Mutating a minibinder against a Bacteroidota endonuclease

The target is an endonuclease from Bacteroidota, or possibly one domain of it.

Target sequence: MGKNGYVYIVSNTHRTMFYIGVTSDLESRAYQHENGLMKGFSKKYNCVDLIYYEVFNHIEPAIAREKVLKKWKREWKERIILEMNPEMRRLNDEVFRFN

Starting minibinder, 94 residues: DEEILREIDRIVEEAMRRFKEITGNTYRIERRSPEDLLGPAPDLLLKFGLYAIRITEYDKSGEQIGAARNIFFNVEDLDEALDNYLRMALARRR

Structure prediction before any mutation:
């Protein structure tokens, strides 16, 4: 049973900080961010709003993609976010409805 | 190669009709170039044999619902990826 891989970006209220992650369970991971259950950078800067994600049918390419994105300039990250989510609105509710 | 791309396009066309019948909304599903979606690292897709589609959902008035979704897949998993997307789209409506 193959699981999807997800590369995602969460951000703070003012959208001044981007945190990039990878997971096989986007709903669970978004819940962890929103409820302060993550450690480190994202918790320290309150990055709880999911504003972007990409779907891969396997986790391995998602992990490789995450490593690439982490090295990108902010401008490049903003471009892909704005192409899919021009208002940088919270996508958390969409993900939580996956049951 | 060209046969694979035609197969993807055929599956995608059928999915757009099926999704509209099931949900009542309109879906635009486009095959996308890896370069357009992944930036300067297209070798990643080639290494894993991936193709990409972008799905956008529109309501009956023609307004986009939520964010567009980029999906990366091996061809043999495309039907499953589309079914998974539909399930998620239906879940959003509750």
């Amino acid at each position: 049973m193959g699981k999807n891989g997800y590369v995602y970006i969460v951000s703070n209220t003012h959208r001044t900080m981007f945190y990039i992650g990878v997971t096989s369970d986007l709903e669970s991971r978004a819940y962890q961010h929103e409820n302060g259950l993550m450690k480190g950078f994202s918790k320290k800067y309150n990055c709880v709003d999911l504003i972007y994600y990409e779907v891969f049918n396997h986790i391995e390419p998602a992990i490789a993609r995450e490593k690439v994105l982490k090295k990108w300039k902010r401008e490049w990250k903003e471009r892909i976010i704005l192409e899919m989510n021009p208002e940088m609105r919270r996508l958390n509710d969409e993900v939580f409805r996956f049951n | 190669d060209e046969e694979i791309l035609r197969e993807i396009d055929r599956i995608v066309e059928e999915a757009m009709r099926r999704f509209k019948e099931i949900t009542g909304n309109t879906y635009r599903i486009e095959r996308r170039s890896p370069e357009d979606l992944l930036g300067p690292a297209p070798d990643l897709l080639l290494k894993f044999g991936l193709y990409a589609i972008r799905i956008t959902e529109y309501d009956k008035s023609g307004e986009q619902i939520g964010a567009a979704r980029n999906i990366f897949f091996n061809v043999e998993d495309l039907d499953e990826a589309l079914d998974n997307y539909l399930r998620m789209a239906l879940a959003r409506r509750r």

The site on the target takes in the strand from Tyr52 to Phe56, the helical stretches from Glu60 to Val68 and Trp76 to Met84, and the tail around Phe98. All structures and interface outcomes here are computed, not measured. Each step mutates the baseline, the best design so far, and is compared with it.

Step 1 is R69M/F72K/D77E/R92E, spread over the binder's third strand, a loop and its third helix. The starting design has no reliable pose, so the old residues have no assignable partners. Predicted affinity is lower. The mutant is not placed with confidence either, leaving no contacts to explain the drop.

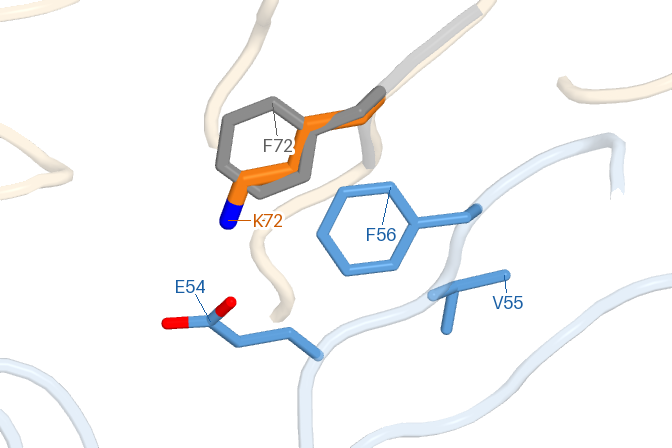
F72K near target Glu54, Val55 and Phe56, with the old side chain in gray, the new one in orange and target residues in blue. Each close-up shows one of several predicted models, with close polar atoms joined by dashes; the discussion ignores those that don't recur across predictions.

Step 2, L50R/I71Y, puts a charge in a loop and an aromatic ring on the third strand, replacing aliphatic residues with no established contacts. It comes out behind in the prediction. The docking remains uncertain, and so does the cause.

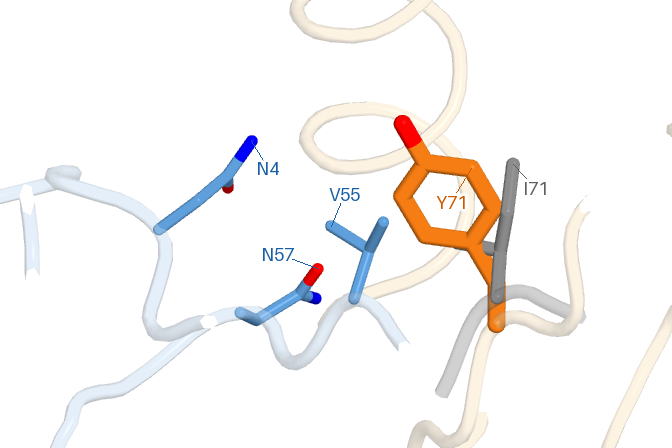
I71Y with target Asn4, Val55 and Asn57.

Step 3 tries R69V/F72P, both on the third strand, whose partners are still undefined. The design ranks lower. Proline generally suits strands poorly, but without a dependable pose that is only a guess at the reason.

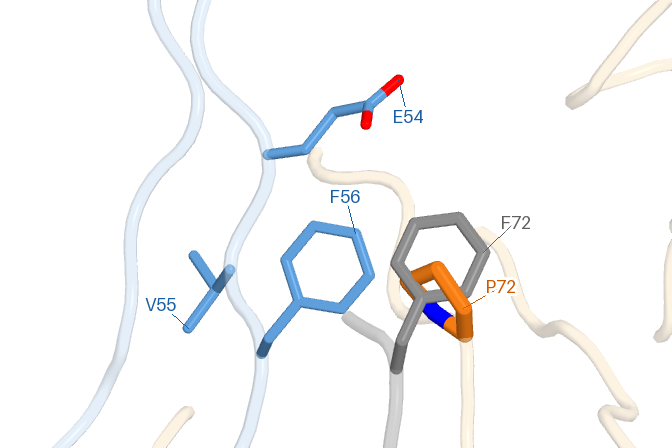
F72P with target Glu54, Val55 and Phe56.

Step 4, L38G/P40G/F48Y/N74P, alters three loop residues and one in the second helix, none with a known partner. Predicted affinity is about the same. No settled pose emerges, and the starting design remains the baseline.

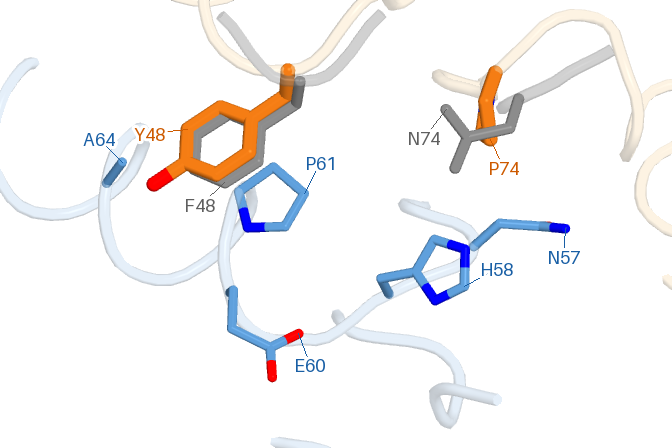
F48Y/N74P with target Asn57, His58, Glu60, Pro61 and Ala64.

Step 5 is L37F/A67V, enlarging two hydrophobic loop residues that so far have no assigned contacts. The modelled interface improves greatly, and this becomes the baseline. There is now a credible pose: the backbone of Phe37 hydrogen-bonds to target Arg65, while Val67 rests against target Met84, Asn85 and Leu91 and makes a backbone hydrogen bond to target Glu94. Valine may fill that partly hydrophobic patch better than alanine, though the two mutations cannot be credited separately.

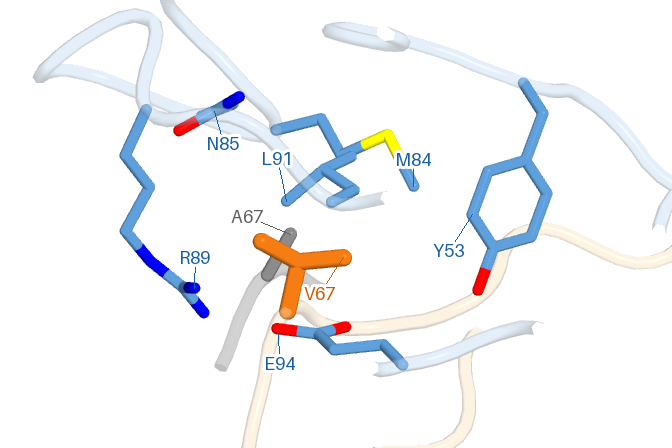
A67V with target Tyr53, Met84, Asn85, Leu91 and Glu94.

Step 6 is L44I/M88L. Leu44, in the binder's second helix, lies against target Ala64, and Met88, in the third, has no lasting contact. Predicted affinity is higher, and both mutations are kept. Ile44 touches target Arg65 as well as Ala64, and Leu88 reaches target Phe98, as does binder Arg69. The added packing plausibly outweighs a lost contact between binder Leu50 and target Pro61.

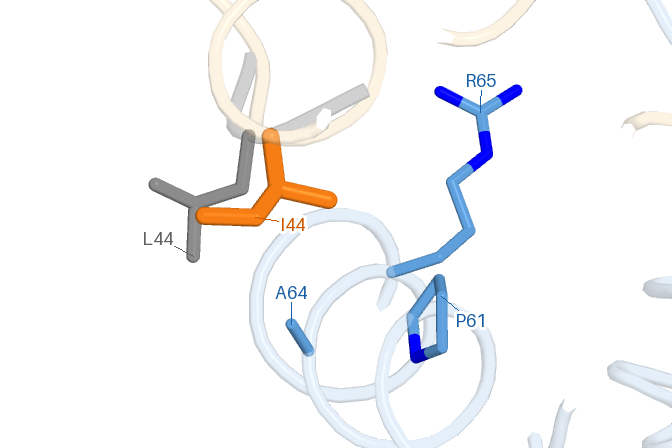
L44I with target Pro61, Ala64 and Arg65.

Step 7, F37L/G39N, acts on the binder loop where the Phe37 backbone bonds to target Arg65 and Gly39 grazes target Trp72, Trp76 and Arg79. The predicted effect is strongly negative. Leu37 holds no stable contact, and Asn39 only brushes Trp72. The backbone bonds from binder Asp36 and Leu38 to target Arg79 vanish, as does the salt bridge from binder Asp43 to target Arg65. Despite new contacts elsewhere, the loop seems to have lost its seating.

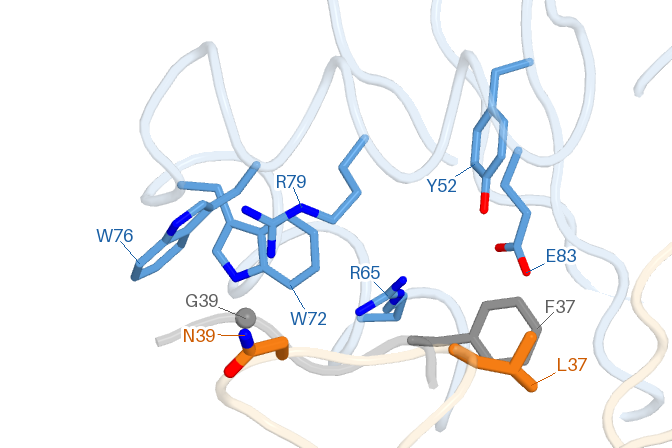
F37L/G39N with target Arg65, Trp72, Trp76 and Arg79.

Step 8 makes N70P/F72L on the third strand. Asn70 pairs backbone to backbone with target Val55; Phe72 pairs with target Val55 and Asn57 and lies against Glu54 and Phe56. The design ranks far lower. Pro70 still pairs with Val55 and adds packing on target Glu54 and Met84, but Leu72 loses the Asn57 bond, and binder Leu38, Asp43 and Leu45 also lose contacts. A distorted strand edge may be shifting the neighboring interface.

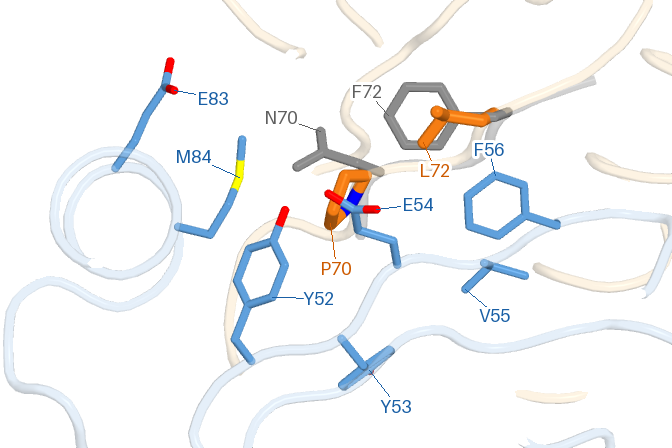
N70P/F72L with target Glu54, Val55, Phe56 and Met84.

Step 9 is I44L/D77E. Ile44 contacts target Ala64 and Arg65, and the loop residue Asp77 sits against target Asn57 and hydrogen-bonds to His58. The pair comes out behind in the prediction. Leu44 trades Arg65 for target Val68, while Glu77 bonds to both Asn57 and His58. The contacts do not clearly explain the loss, although this and step 6 are both consistent with a preference for isoleucine at 44.

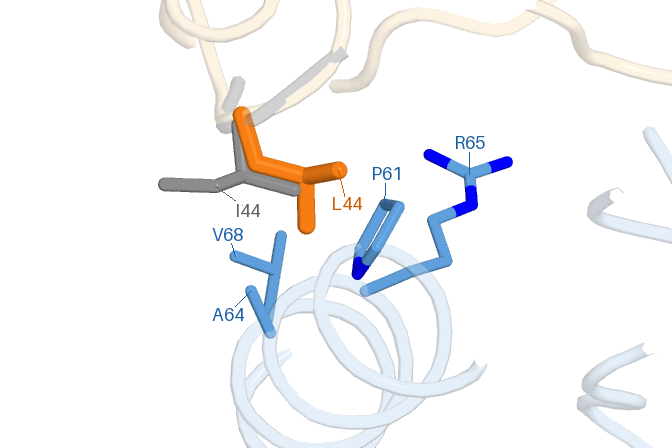
I44L with target Pro61, Ala64, Arg65 and Val68.

Step 10 combines G39V/F48Q/A81L/R94K. Gly39 skims target Trp72, Trp76 and Arg79, Phe48 covers target Pro61 and Ala64, Ala81 is just within reach of target Asn57, and binder Arg94 sits near the like charge of target Arg97. Predicted affinity is much lower. Val39 presses on all three of glycine's neighbors, yet binder Asp36, Phe37 and Asp43 lose their polar links. Gln48 and Lys94 make no persistent contact, and Leu81 adds little. Crowding at 39 and the missing ring at 48 are both plausible causes.

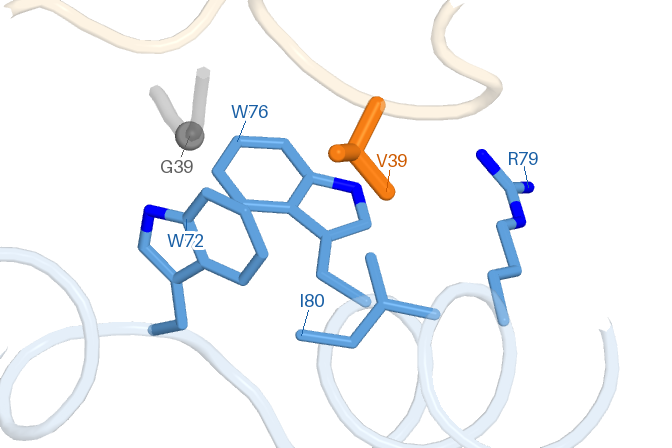
G39V with target Trp72, Trp76, Arg79 and Ile80, the old binder laid onto the new pose.

Step 11 is G39Y alone, replacing the glycine that lightly touches target Trp72, Trp76 and Arg79. The modelled interface deteriorates. Tyr39 gains a backbone hydrogen bond to Trp72 and leans on Trp76, but binder Asp36 and Leu38 release Arg79 and the Asp43 salt bridge breaks. With asparagine and valine also accompanying losses in this loop, glycine's small size or backbone freedom probably lets its neighbors reach the target's arginines.

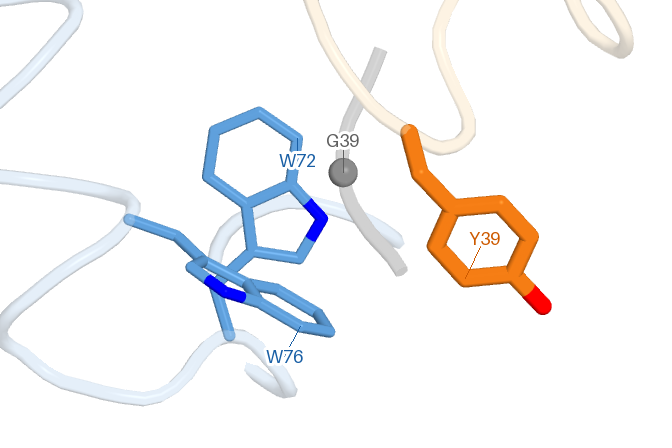
G39Y with target Trp72 and Trp76.

Step 12, R32Q/D43H/D77L/R92K, changes four charged binder residues. Arg32 forms a salt bridge with target Glu83, and Asp43 forms one with target Arg65 while touching Val68. Asp77 bonds to target His58, and Arg92 to the backbone of target Glu94. The design falls far behind in the prediction. None of the replacements keeps those polar links, and binder residues 36 to 38 lose their backbone bonds too. The combined loss likely explains the drop, with no single mutation identifiable as the cause.

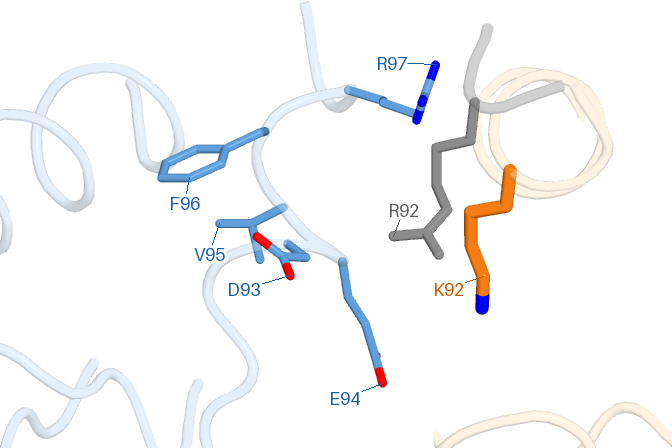
R92K with the target stretch from Asp93 to Arg97.

Step 13 reverses two charges with R32E/E80K. Arg32 pairs with target Glu83, and binder Glu80, in the third helix, bonds to the backbone of target Gly2. The predicted effect is large and negative. Glu32 and Lys80 only graze target Met84 and Asn57, respectively, and the pose shifts, taking binder Phe48 off target Pro61 and Ala64. Repulsion between Glu32 and target Glu83 may contribute.

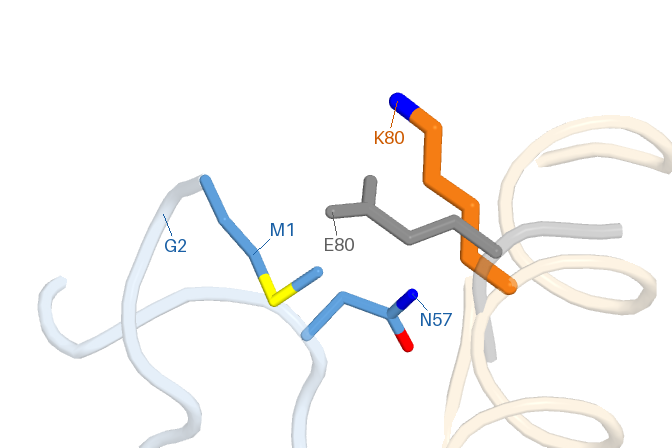
E80K with target Met1, Gly2 and Asn57.

Step 14, L88V, shortens the helix residue that rests on target Phe98. Predicted affinity is essentially unchanged, and the baseline keeps leucine. Val88 still reaches Phe98, suggesting that either branched hydrophobic side chain can serve here.

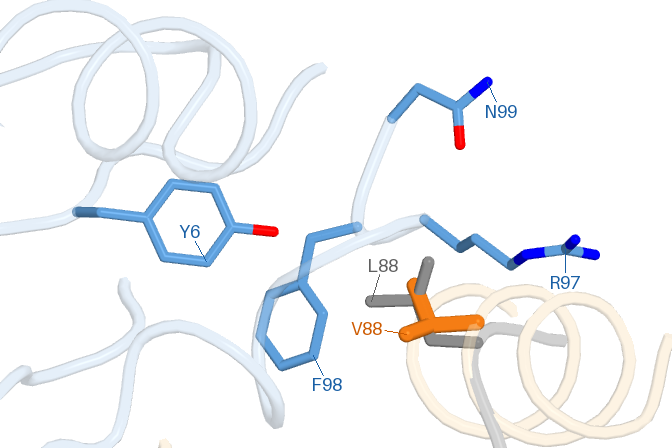
L88V with target Tyr6, Arg97, Phe98 and Asn99.

Step 15 is G39P/D43E/F72W/N84W. Gly39 lies by the target's Trp72 and Trp76, Asp43 pairs with target Arg65, binder Phe72 lines the target strand, and binder Asn84 touches target Met1 and bonds to Asn4. The design ranks much lower. The tryptophan at binder position 72 preserves the strand pairing, and Trp84 finds target Val55 and Phe98. However, Pro39 makes little contact, Glu43 has no salt bridge, and residues 36 to 38 lose their backbone bonds. Disruption of that loop is the likeliest reason.

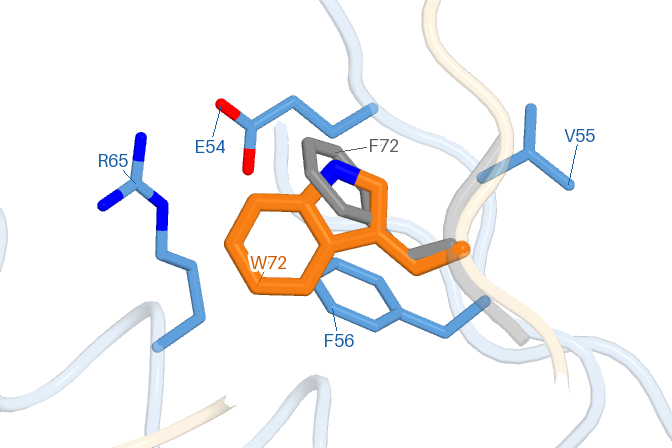
F72W with target Glu54, Val55, Phe56 and Arg65.

Step 16 is R69M alone, on the third strand, where Arg69 hydrogen-bonds to target Tyr53 and lies against it and Phe98. The predicted effect is positive, and the mutation joins the baseline. Met69 gives up the hydrogen bond but keeps both aromatic neighbors and adds target Val55. A flexible, uncharged chain apparently suits this hydrophobic patch better. The same mutation was part of step 1, where other changes and an uncertain pose could have masked its value.

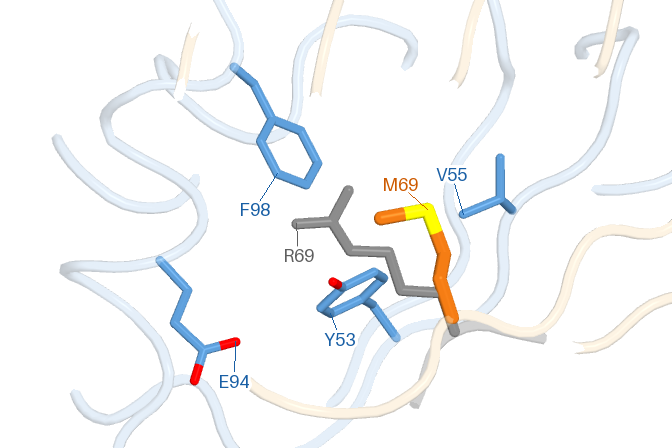
R69M with target Tyr53, Val55, Glu94 and Phe98.

Step 17, R32E/I71S, replaces the salt-bridge partner of target Glu83 and a strand residue that sits on target Val55. Predicted affinity drops sharply. Glu32 finds no lasting partner, Ser71 scarcely reaches Val55, and binder Leu38, Pro40 and Asp43 lose contacts. The charge reversal and the loss of hydrophobic bulk could each be responsible.

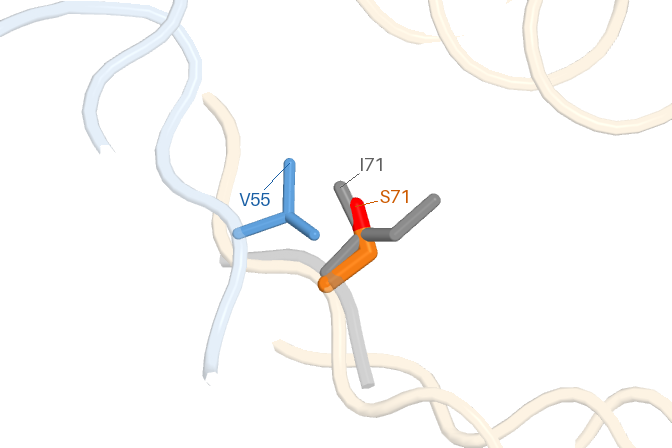
I71S with target Val55.

Step 18 is F48Y/A68P/D79N/N84W. Phe48 covers target Pro61 and Ala64, Ala68 brushes target Met84, binder Asp79 has no regular partner, and binder Asn84 bonds to target Asn4. The design comes out ahead in the prediction, and all four mutations are kept. Tyr48 retains only Pro61, while Pro68 and Asn79 add no contacts. Trp84 spreads over target Tyr6, Val55 and Phe98 and hydrogen-bonds to the Phe98 backbone. That makes it a likely contributor, though it is not tested alone and also appeared in step 15, alongside a disrupted loop.

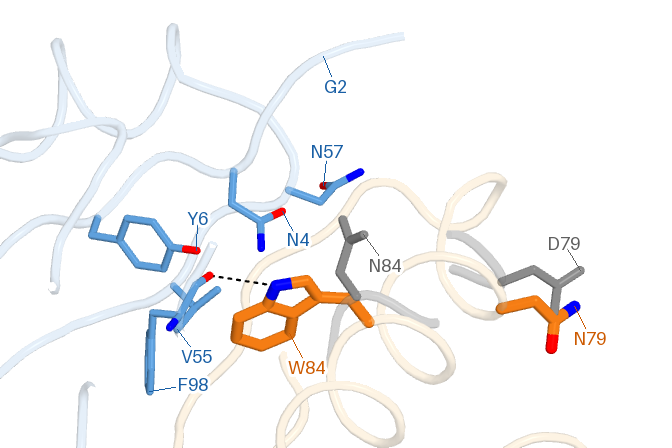
D79N/N84W with target Asn4, Tyr6, Val55, Asn57 and Phe98.

Step 19 is R32N/P68F/I71L/W84T. Arg32 pairs with target Glu83, Pro68 skims target Met84, Ile71 rests on target Val55, and Trp84 covers target Tyr6, Val55 and Phe98. The modelled interface deteriorates severely. The binder can no longer be placed reliably, so the new residues have no assignable contacts. Removing the salt bridge and the large ring together may cost too much anchoring.

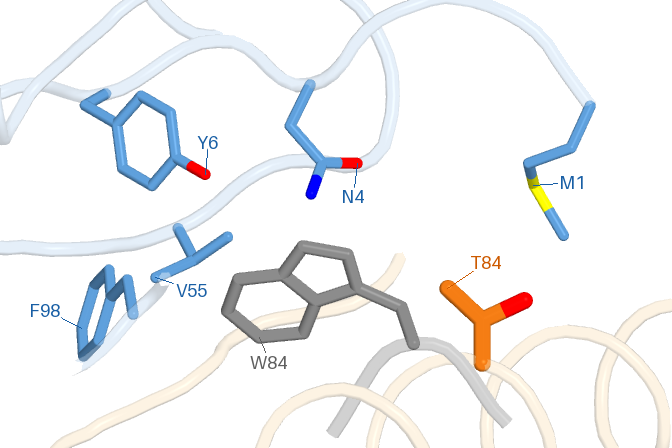
W84T with target Met1, Asn4, Tyr6, Val55 and Phe98.

The best design overall is the baseline from step 18, carrying L37F/L44I/F48Y/A67V/A68P/R69M/D79N/N84W/M88L. It has a confidently modelled interface and ranks far higher than the start.

Final sequence: DEEILREIDRIVEEAMRRFKEITGNTYRIERRSPEDFLGPAPDILLKYGLYAIRITEYDKSGEQIGVPMNIFFNVEDLNEALDWYLRLALARRR

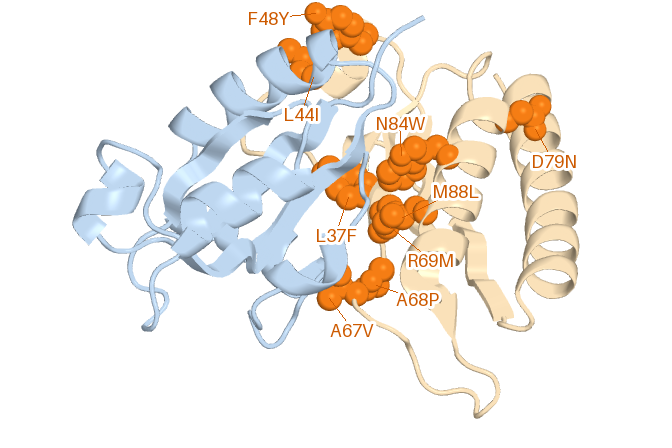
The final complex, with the target in pale blue, the binder in pale orange and side chains that differ from the start as orange spheres.

Against this target, the predictions favor a binder strand that pairs with target Val55 and Asn57 through the backbone of Asn70 and Phe72, with hydrophobic side chains around it. Binder Met69, Ile71, Trp84 and Leu88 cover the patch formed by target Tyr6, Tyr53, Val55 and Phe98. Methionine is preferred to arginine at 69, and valine does about as well as leucine at 88. Binder Val67 suits the patch at target Met84 and Leu91, while Ile44 and an aromatic residue at 48 sit on the target helix around Pro61.

The predictions also favor keeping the polar anchors: binder Arg32 opposite target Glu83, Asp43 opposite target Arg65, and Asp77 by target Asn57 and His58. The loop carrying Phe37 and Gly39 should stay free to offer its backbone to target Arg65 and Arg79. They argue against adding a side chain at 39 and, on evidence from combined mutations only, against replacing Arg32 or Asp43, putting proline in the pairing strand, or using small polar residues at 71 and 84. In these models, extra packing at position 39 does not repay the hydrogen bonds and salt bridge lost around it.